Nanobody edits at a helical site on 4a-hydroxytetrahydrobiopterin dehydratase

An arginine flanked by glutamates stands out in the mostly acidic, helical site examined here on a bacterial 4a-hydroxytetrahydrobiopterin dehydratase. The binder is a 121-residue nanobody, numbered sequentially along its chain rather than by an antibody scheme. All structures and binding changes are computed predictions, and none is confirmed by measurement.

Target sequence: MAENGDVVPAGWEPGKGSLVSISKQYTFDRYGVTRDFLDRVADLSEADGYHPNISFGTTYVNITIDARDGEAIGEADRAFALEVDRLAGEVTS

Starting nanobody: QVQLVESGGGLVQAGGSLRLSCAASGFTVENENMYWYRQAPGKEREWVAAIDKGTGKTRYADSVKGRFTISRDNAKNTVYLQMNSLKPEDTAVYYCNVLVINADGTPEDYWGQGTQVTVSA

That arginine, target R86, initially meets nanobody Y35 in CDR1 and N97 and D109 in CDR3. In CDR2, K53, K57 and R59 form salt bridges with target D48, D43 and E90, respectively. Framework W47 rests on target E90, while L99, I101 and P107 of CDR3 cover the target stretch from E75 to E83. Every edit is on the nanobody, and each mutant is built from and compared with the working design, the best so far.

D52L in CDR2 with A103P in CDR3 gives a predicted gain. D52 only grazes target D43, whereas L52 packs against D43 and A47, and framework Y37 gains a hydrogen bond to target R86. Replacing a carboxylate near an acidic residue with a hydrophobic group plausibly eases repulsion and improves packing. Position 103 has no steady contact either way, although the proline's share cannot be separated. Both edits enter the working design.

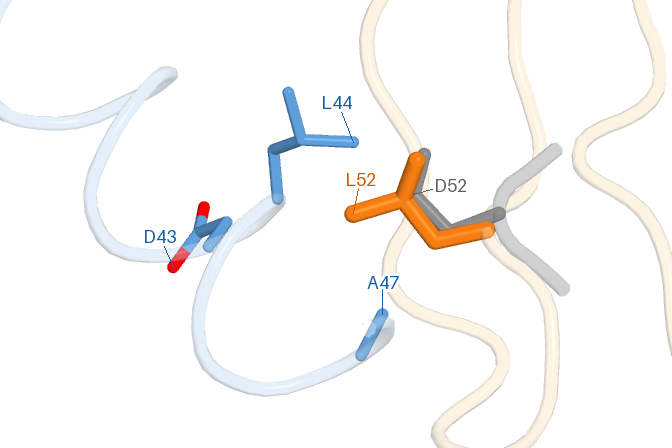
D52L near target D43, L44 and A47, with the old side chain gray, the new one orange and target residues blue. These views use one predicted model apiece and draw its polar contacts as dashes; the description keeps to bonds found in a majority of the models.

L52T in CDR2 with I101Q in CDR3 comes out behind in the prediction. The shorter threonine keeps target A47 but loses D43, and glutamine only brushes target E75 and A76, where isoleucine packs on E75. The Y37 hydrogen bond also disappears. Both edits trade hydrophobic surface for polarity, which may account for the loss.

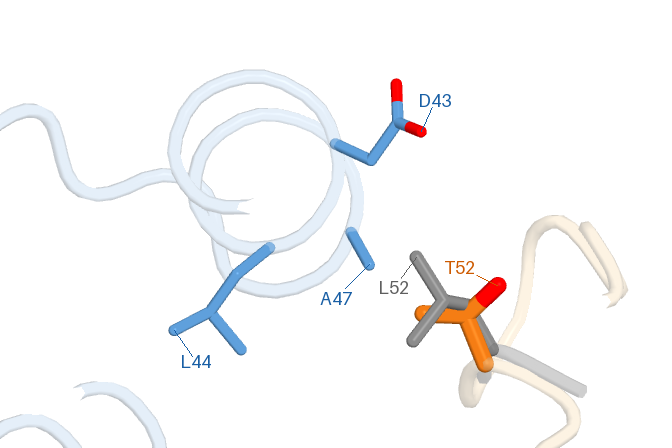
L52T with target D43, L44 and A47.

With L52W and K53W, neighbors in CDR2, computed binding goes down sharply. The mutant cannot be placed reliably, so its contacts are unknown. Two indole rings may be too bulky beside target D43, A47 and D48, and tryptophan cannot reproduce the lysine's salt bridge to D48.

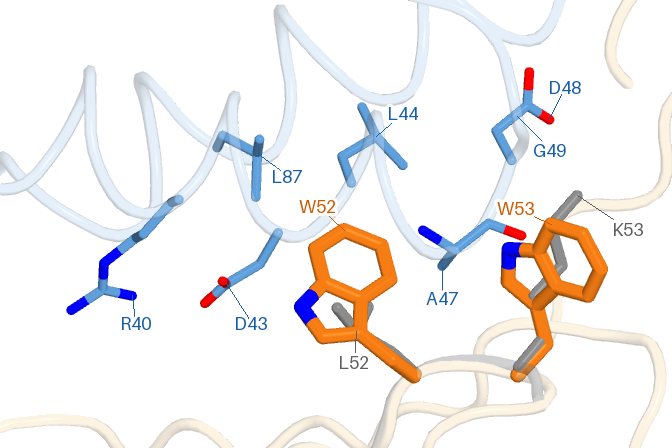
L52W and K53W, laid onto the working design's pose, near target D43, A47 and D48.

The mutant combining R59T in CDR2 and P103F in CDR3 is far inferior by the score. No dependable binding mode emerges. R59 lies against the like-charged target R40 but also pairs with E90, and threonine removes the attraction along with the repulsion. Losing that pair is a plausible cause, though replacing proline could also disturb CDR3.

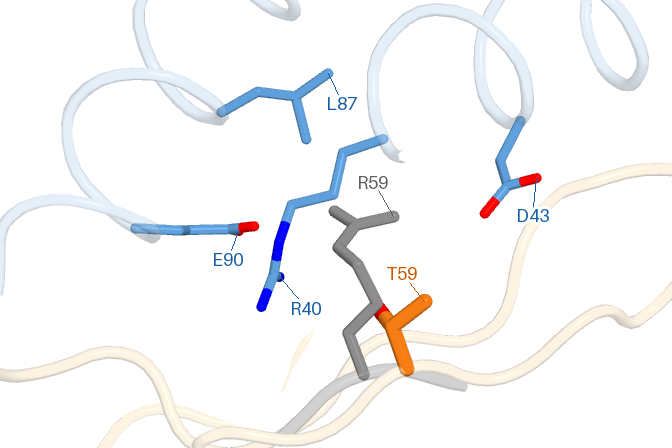
R59T with target R40, D43, L87 and E90.

L52R and T55G, both in CDR2, are expected to reduce affinity greatly. R52 trades leucine's packing on target D43 and A47 for a salt bridge to E90, and brings its charge close to target R40. G55 gives up a faint contact with target A47. The new ion pair apparently does not offset the lost packing, the repulsion or any added loop flexibility.

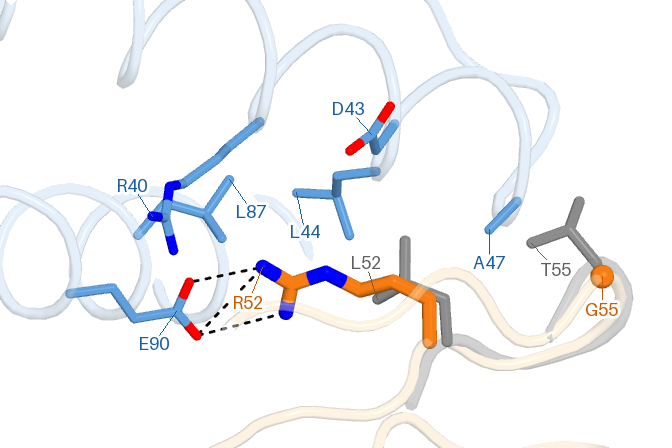
L52R and T55G near target R40, D43, A47 and E90.

Y35N in CDR1 produces a large predicted loss. The tyrosine hydrogen-bonds to target E83 and lays its ring against R86, whereas the mutant has no trustworthy placement. This single edit isolates the importance of Y35. Asparagine can form hydrogen bonds, but it probably lacks the reach and flat surface needed here.

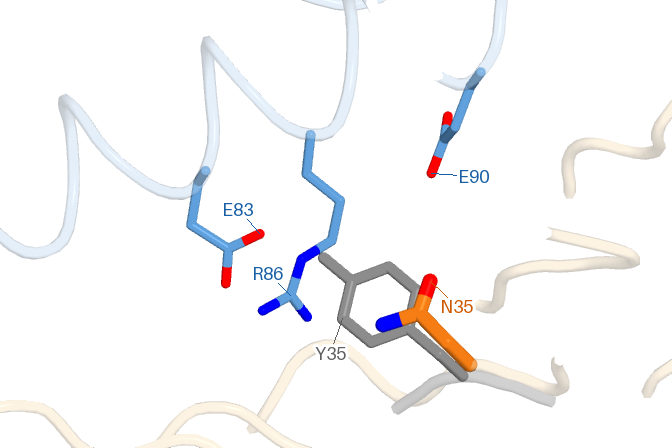
Y35N with target E83, R86 and E90.

G105R in CDR3 is expected to enhance affinity. Glycine only skims target E75 and R78, while arginine packs against target M1 and makes a backbone hydrogen bond with E75. Nanobody I101 also picks up target A76. A long, positive side chain plausibly suits this acidic edge of the site, and the edit joins the working design.

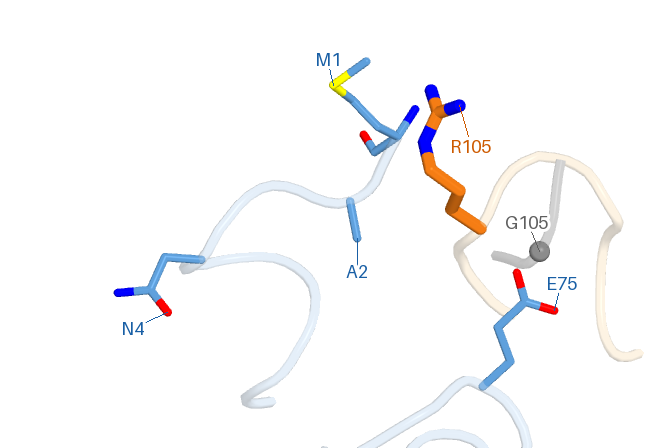
G105R with target M1, A2, N4 and E75.

N33R in CDR1 with N102E in CDR3 falls far behind in the prediction. The original contacts are marginal, N33 with target L44 and E83 and N102 with target E75, and the mutant's position is uncertain. Arginine may crowd the interface, and glutamate may repel E75, but neither explanation is tested alone.

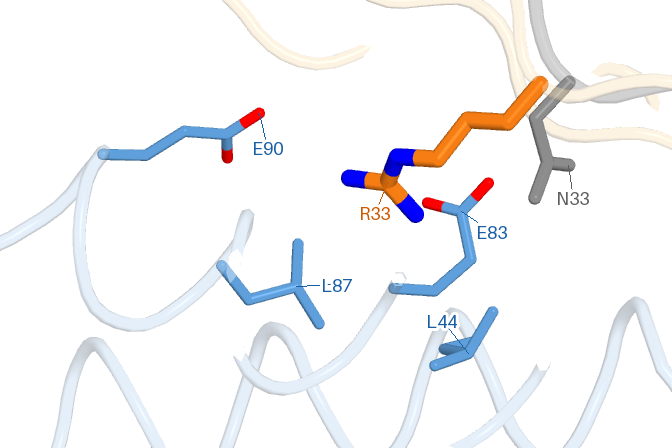
N33R with target L44, E83, L87 and E90.

For L52F and K53R in CDR2, the predicted loss is large. No reliable complex is obtained. Arginine retains the charge that K53 offers target D48, so shape is the likelier problem. As with tryptophan, a ring at 52 may fit poorly against target D43 and A47, although both aromatic mutants also alter position 53.

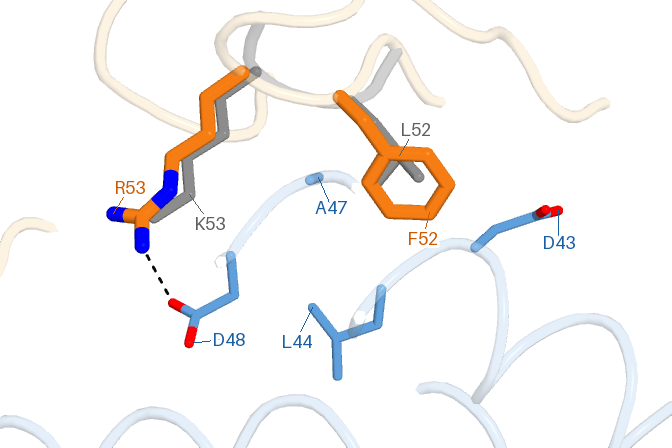
L52F and K53R with target D43, L44, A47 and D48.

T55I in CDR2 with I101L in CDR3 is inferior by the score. I55 loses threonine's light touch on target A47. L101 still packs on target E75 and A76 but no longer on A79. Since leucine and isoleucine are the same size, branching may matter on this helix surface, though the edit at 55 could contribute.

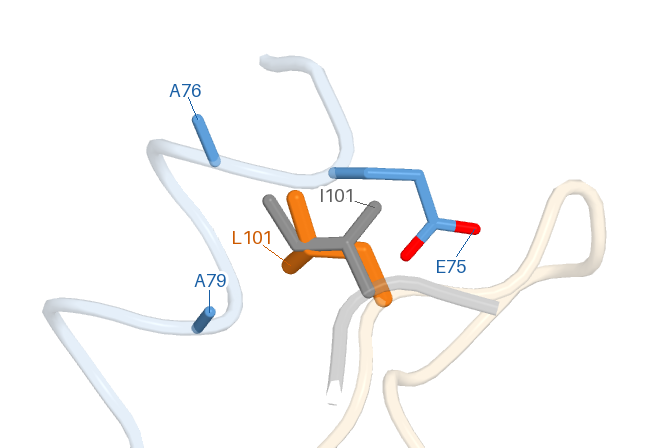
I101L with target E75, A76 and A79.

When Y35W in CDR1 accompanies R59N in CDR2, computed binding drops steeply. The mutant has no well-defined placement. Tryptophan keeps a ring that could meet target R86, but it is wider and lacks the hydroxyl that serves E83. Asparagine cannot form the salt bridge to target E90, so either edit may be responsible.

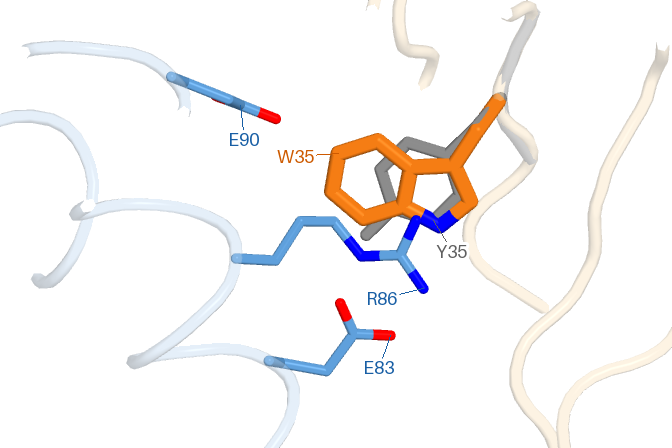
Y35W, laid onto the working design's pose, with target E83, R86 and E90.

T55R in CDR2 with T106S in CDR3 leaves computed binding about level. Position 55 exchanges a glancing contact with target A47 for one with E46, without forming a salt bridge. Serine at 106 grazes target E75 and R78 just as threonine does. Both positions appear peripheral, and neither edit is kept.

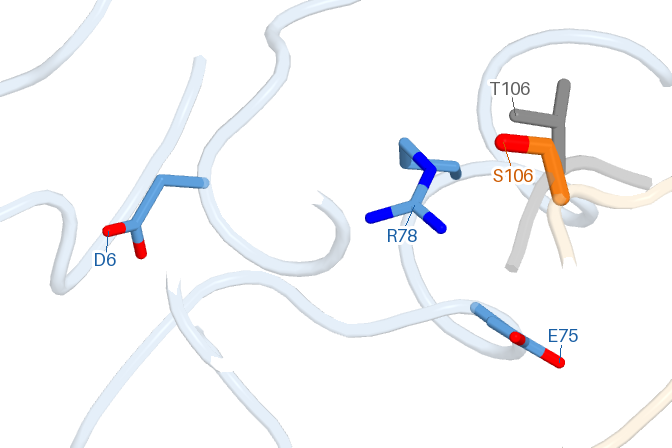
T106S with target D6, E75 and R78.

Y35F in CDR1 with D109E in CDR3 is expected to reduce affinity substantially. F35 still packs on target R86 but cannot hydrogen-bond to E83, and E109 preserves the salt bridge to R86. Elsewhere, nanobody N33 takes up a hydrogen bond to E83, Y37 loses its bond to R86, and R59 switches from target E90 to D43. The missing hydroxyl, the longer acid or both seem to unsettle the network around R86.

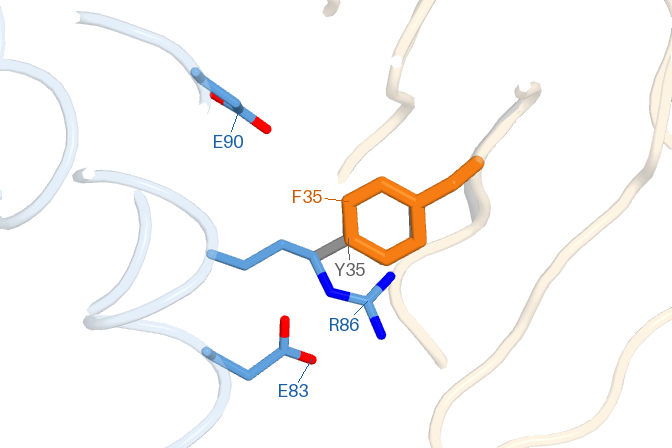
Y35F with target E83, R86 and E90.

P107I and E108T, adjacent in CDR3, come out ahead in the prediction. Isoleucine packs on the same target residues as proline, E75, R78, A79 and L82, and position 108 has no steady contact before or after. R105 even loses its backbone hydrogen bond to E75, so the contacts do not explain the gain. A snugger fit or less negative charge near an acidic target might contribute. Both edits pass into the working design.

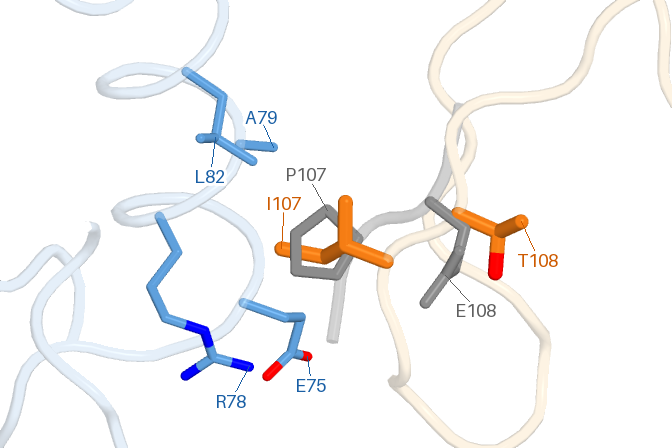
P107I and E108T near target E75, R78, A79 and L82.

The CDR1 pair N33Q and Y35N is far inferior by the score. The binding mode is again unresolved. Y35N removes the ring and hydroxyl that engage target E83 and R86, an edit already predicted to be costly alone. Lengthening the amide at 33, near target L44 and E83, does not compensate.

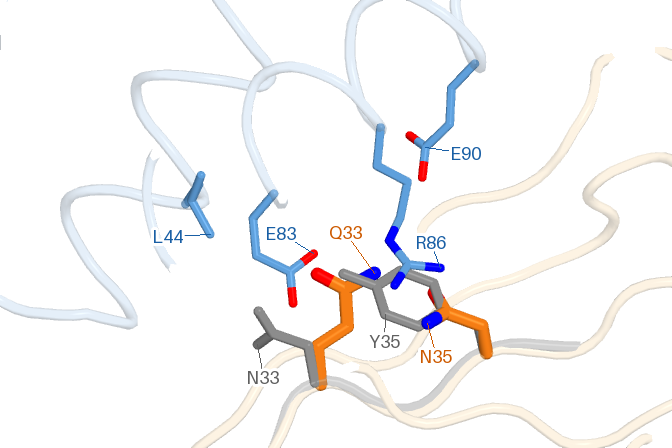
N33Q and Y35N, laid onto the working design's pose, with target L44, E83, R86 and E90.

T106S alone in CDR3 makes no appreciable difference to computed binding. Threonine has no steady contact in the current working design, while serine rests against target N4. That contact near the target's amino terminus apparently adds little, and T106 stays.

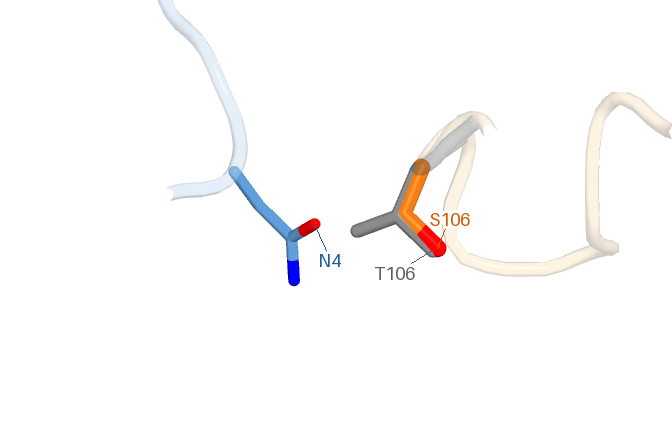
T106S with target N4.

Y35D in CDR1 with R105H in CDR3 brings a large predicted loss. The mutant cannot be positioned with confidence. Aspartate removes the ring from target R86 and places a negative charge near E83. In the working design, R105 now packs on target E75 and forms a salt bridge with it, which the shorter, mostly neutral histidine is unlikely to sustain.

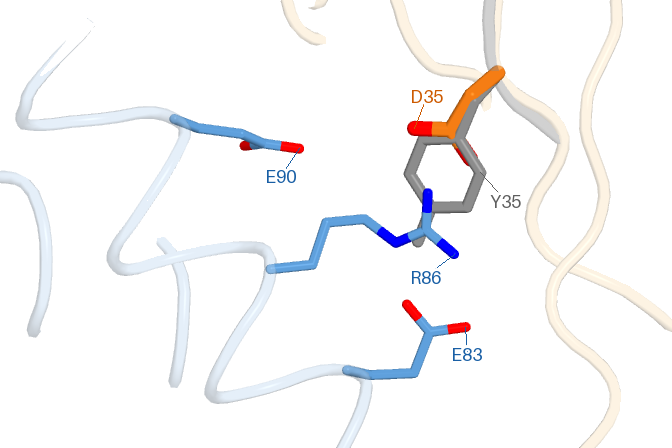
Y35D, laid onto the working design's pose, with target E83, R86 and E90.

With E32Y in CDR1 and R105G in CDR3, computed binding goes down. Position 32 makes no steady contact as either residue. Glycine surrenders the packing and salt bridge at target E75, and only brushes E75 and R78. The reversion is the likely cause, consistent with the earlier predicted gain from G105R alone.

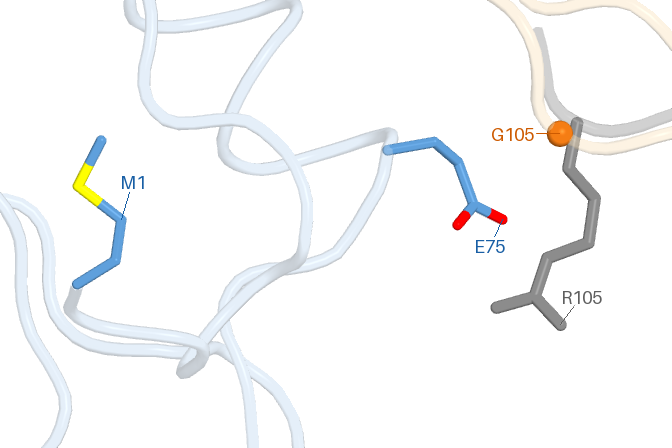
R105G with target M1 and E75.

The best design overall carries D52L, A103P, G105R, P107I and E108T. It is far superior to the start by the score, and its interface is predicted with confidence.

Final nanobody: QVQLVESGGGLVQAGGSLRLSCAASGFTVENENMYWYRQAPGKEREWVAAILKGTGKTRYADSVKGRFTISRDNAKNTVYLQMNSLKPEDTAVYYCNVLVINPDRTITDYWGQGTQVTVSA

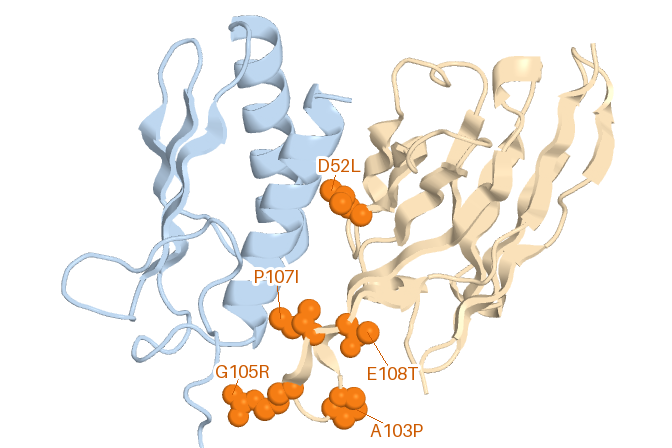
The final complex, with the target pale blue, the nanobody pale orange and side chains that differ from the start as orange spheres.

The predictions favor a binder that surrounds target R86. Nanobody Y35 supplies a ring for that arginine and a hydroxyl for target E83, supported by hydrogen bonds from Y37 and N97 and a salt bridge from D109. Positive side chains at nanobody 53, 57, 59 and 105 answer target D48, D43, E90 and E75, respectively, and W47 packs on E90. Aliphatic residues provide most of the remaining packing, with L52 on target D43 and A47, and L99, I101 and I107 along target E75 to E83. Positions 55 and 106 appear to allow some variation.

The predictions argue against replacing Y35, removing the positive charge at 59 or 105, putting charged or aromatic residues at 52, and changing the shape or polarity of I101, although most of this evidence comes from paired edits. They favor positive charge that meets a target carboxylate while leaving the hydrophobic packing intact.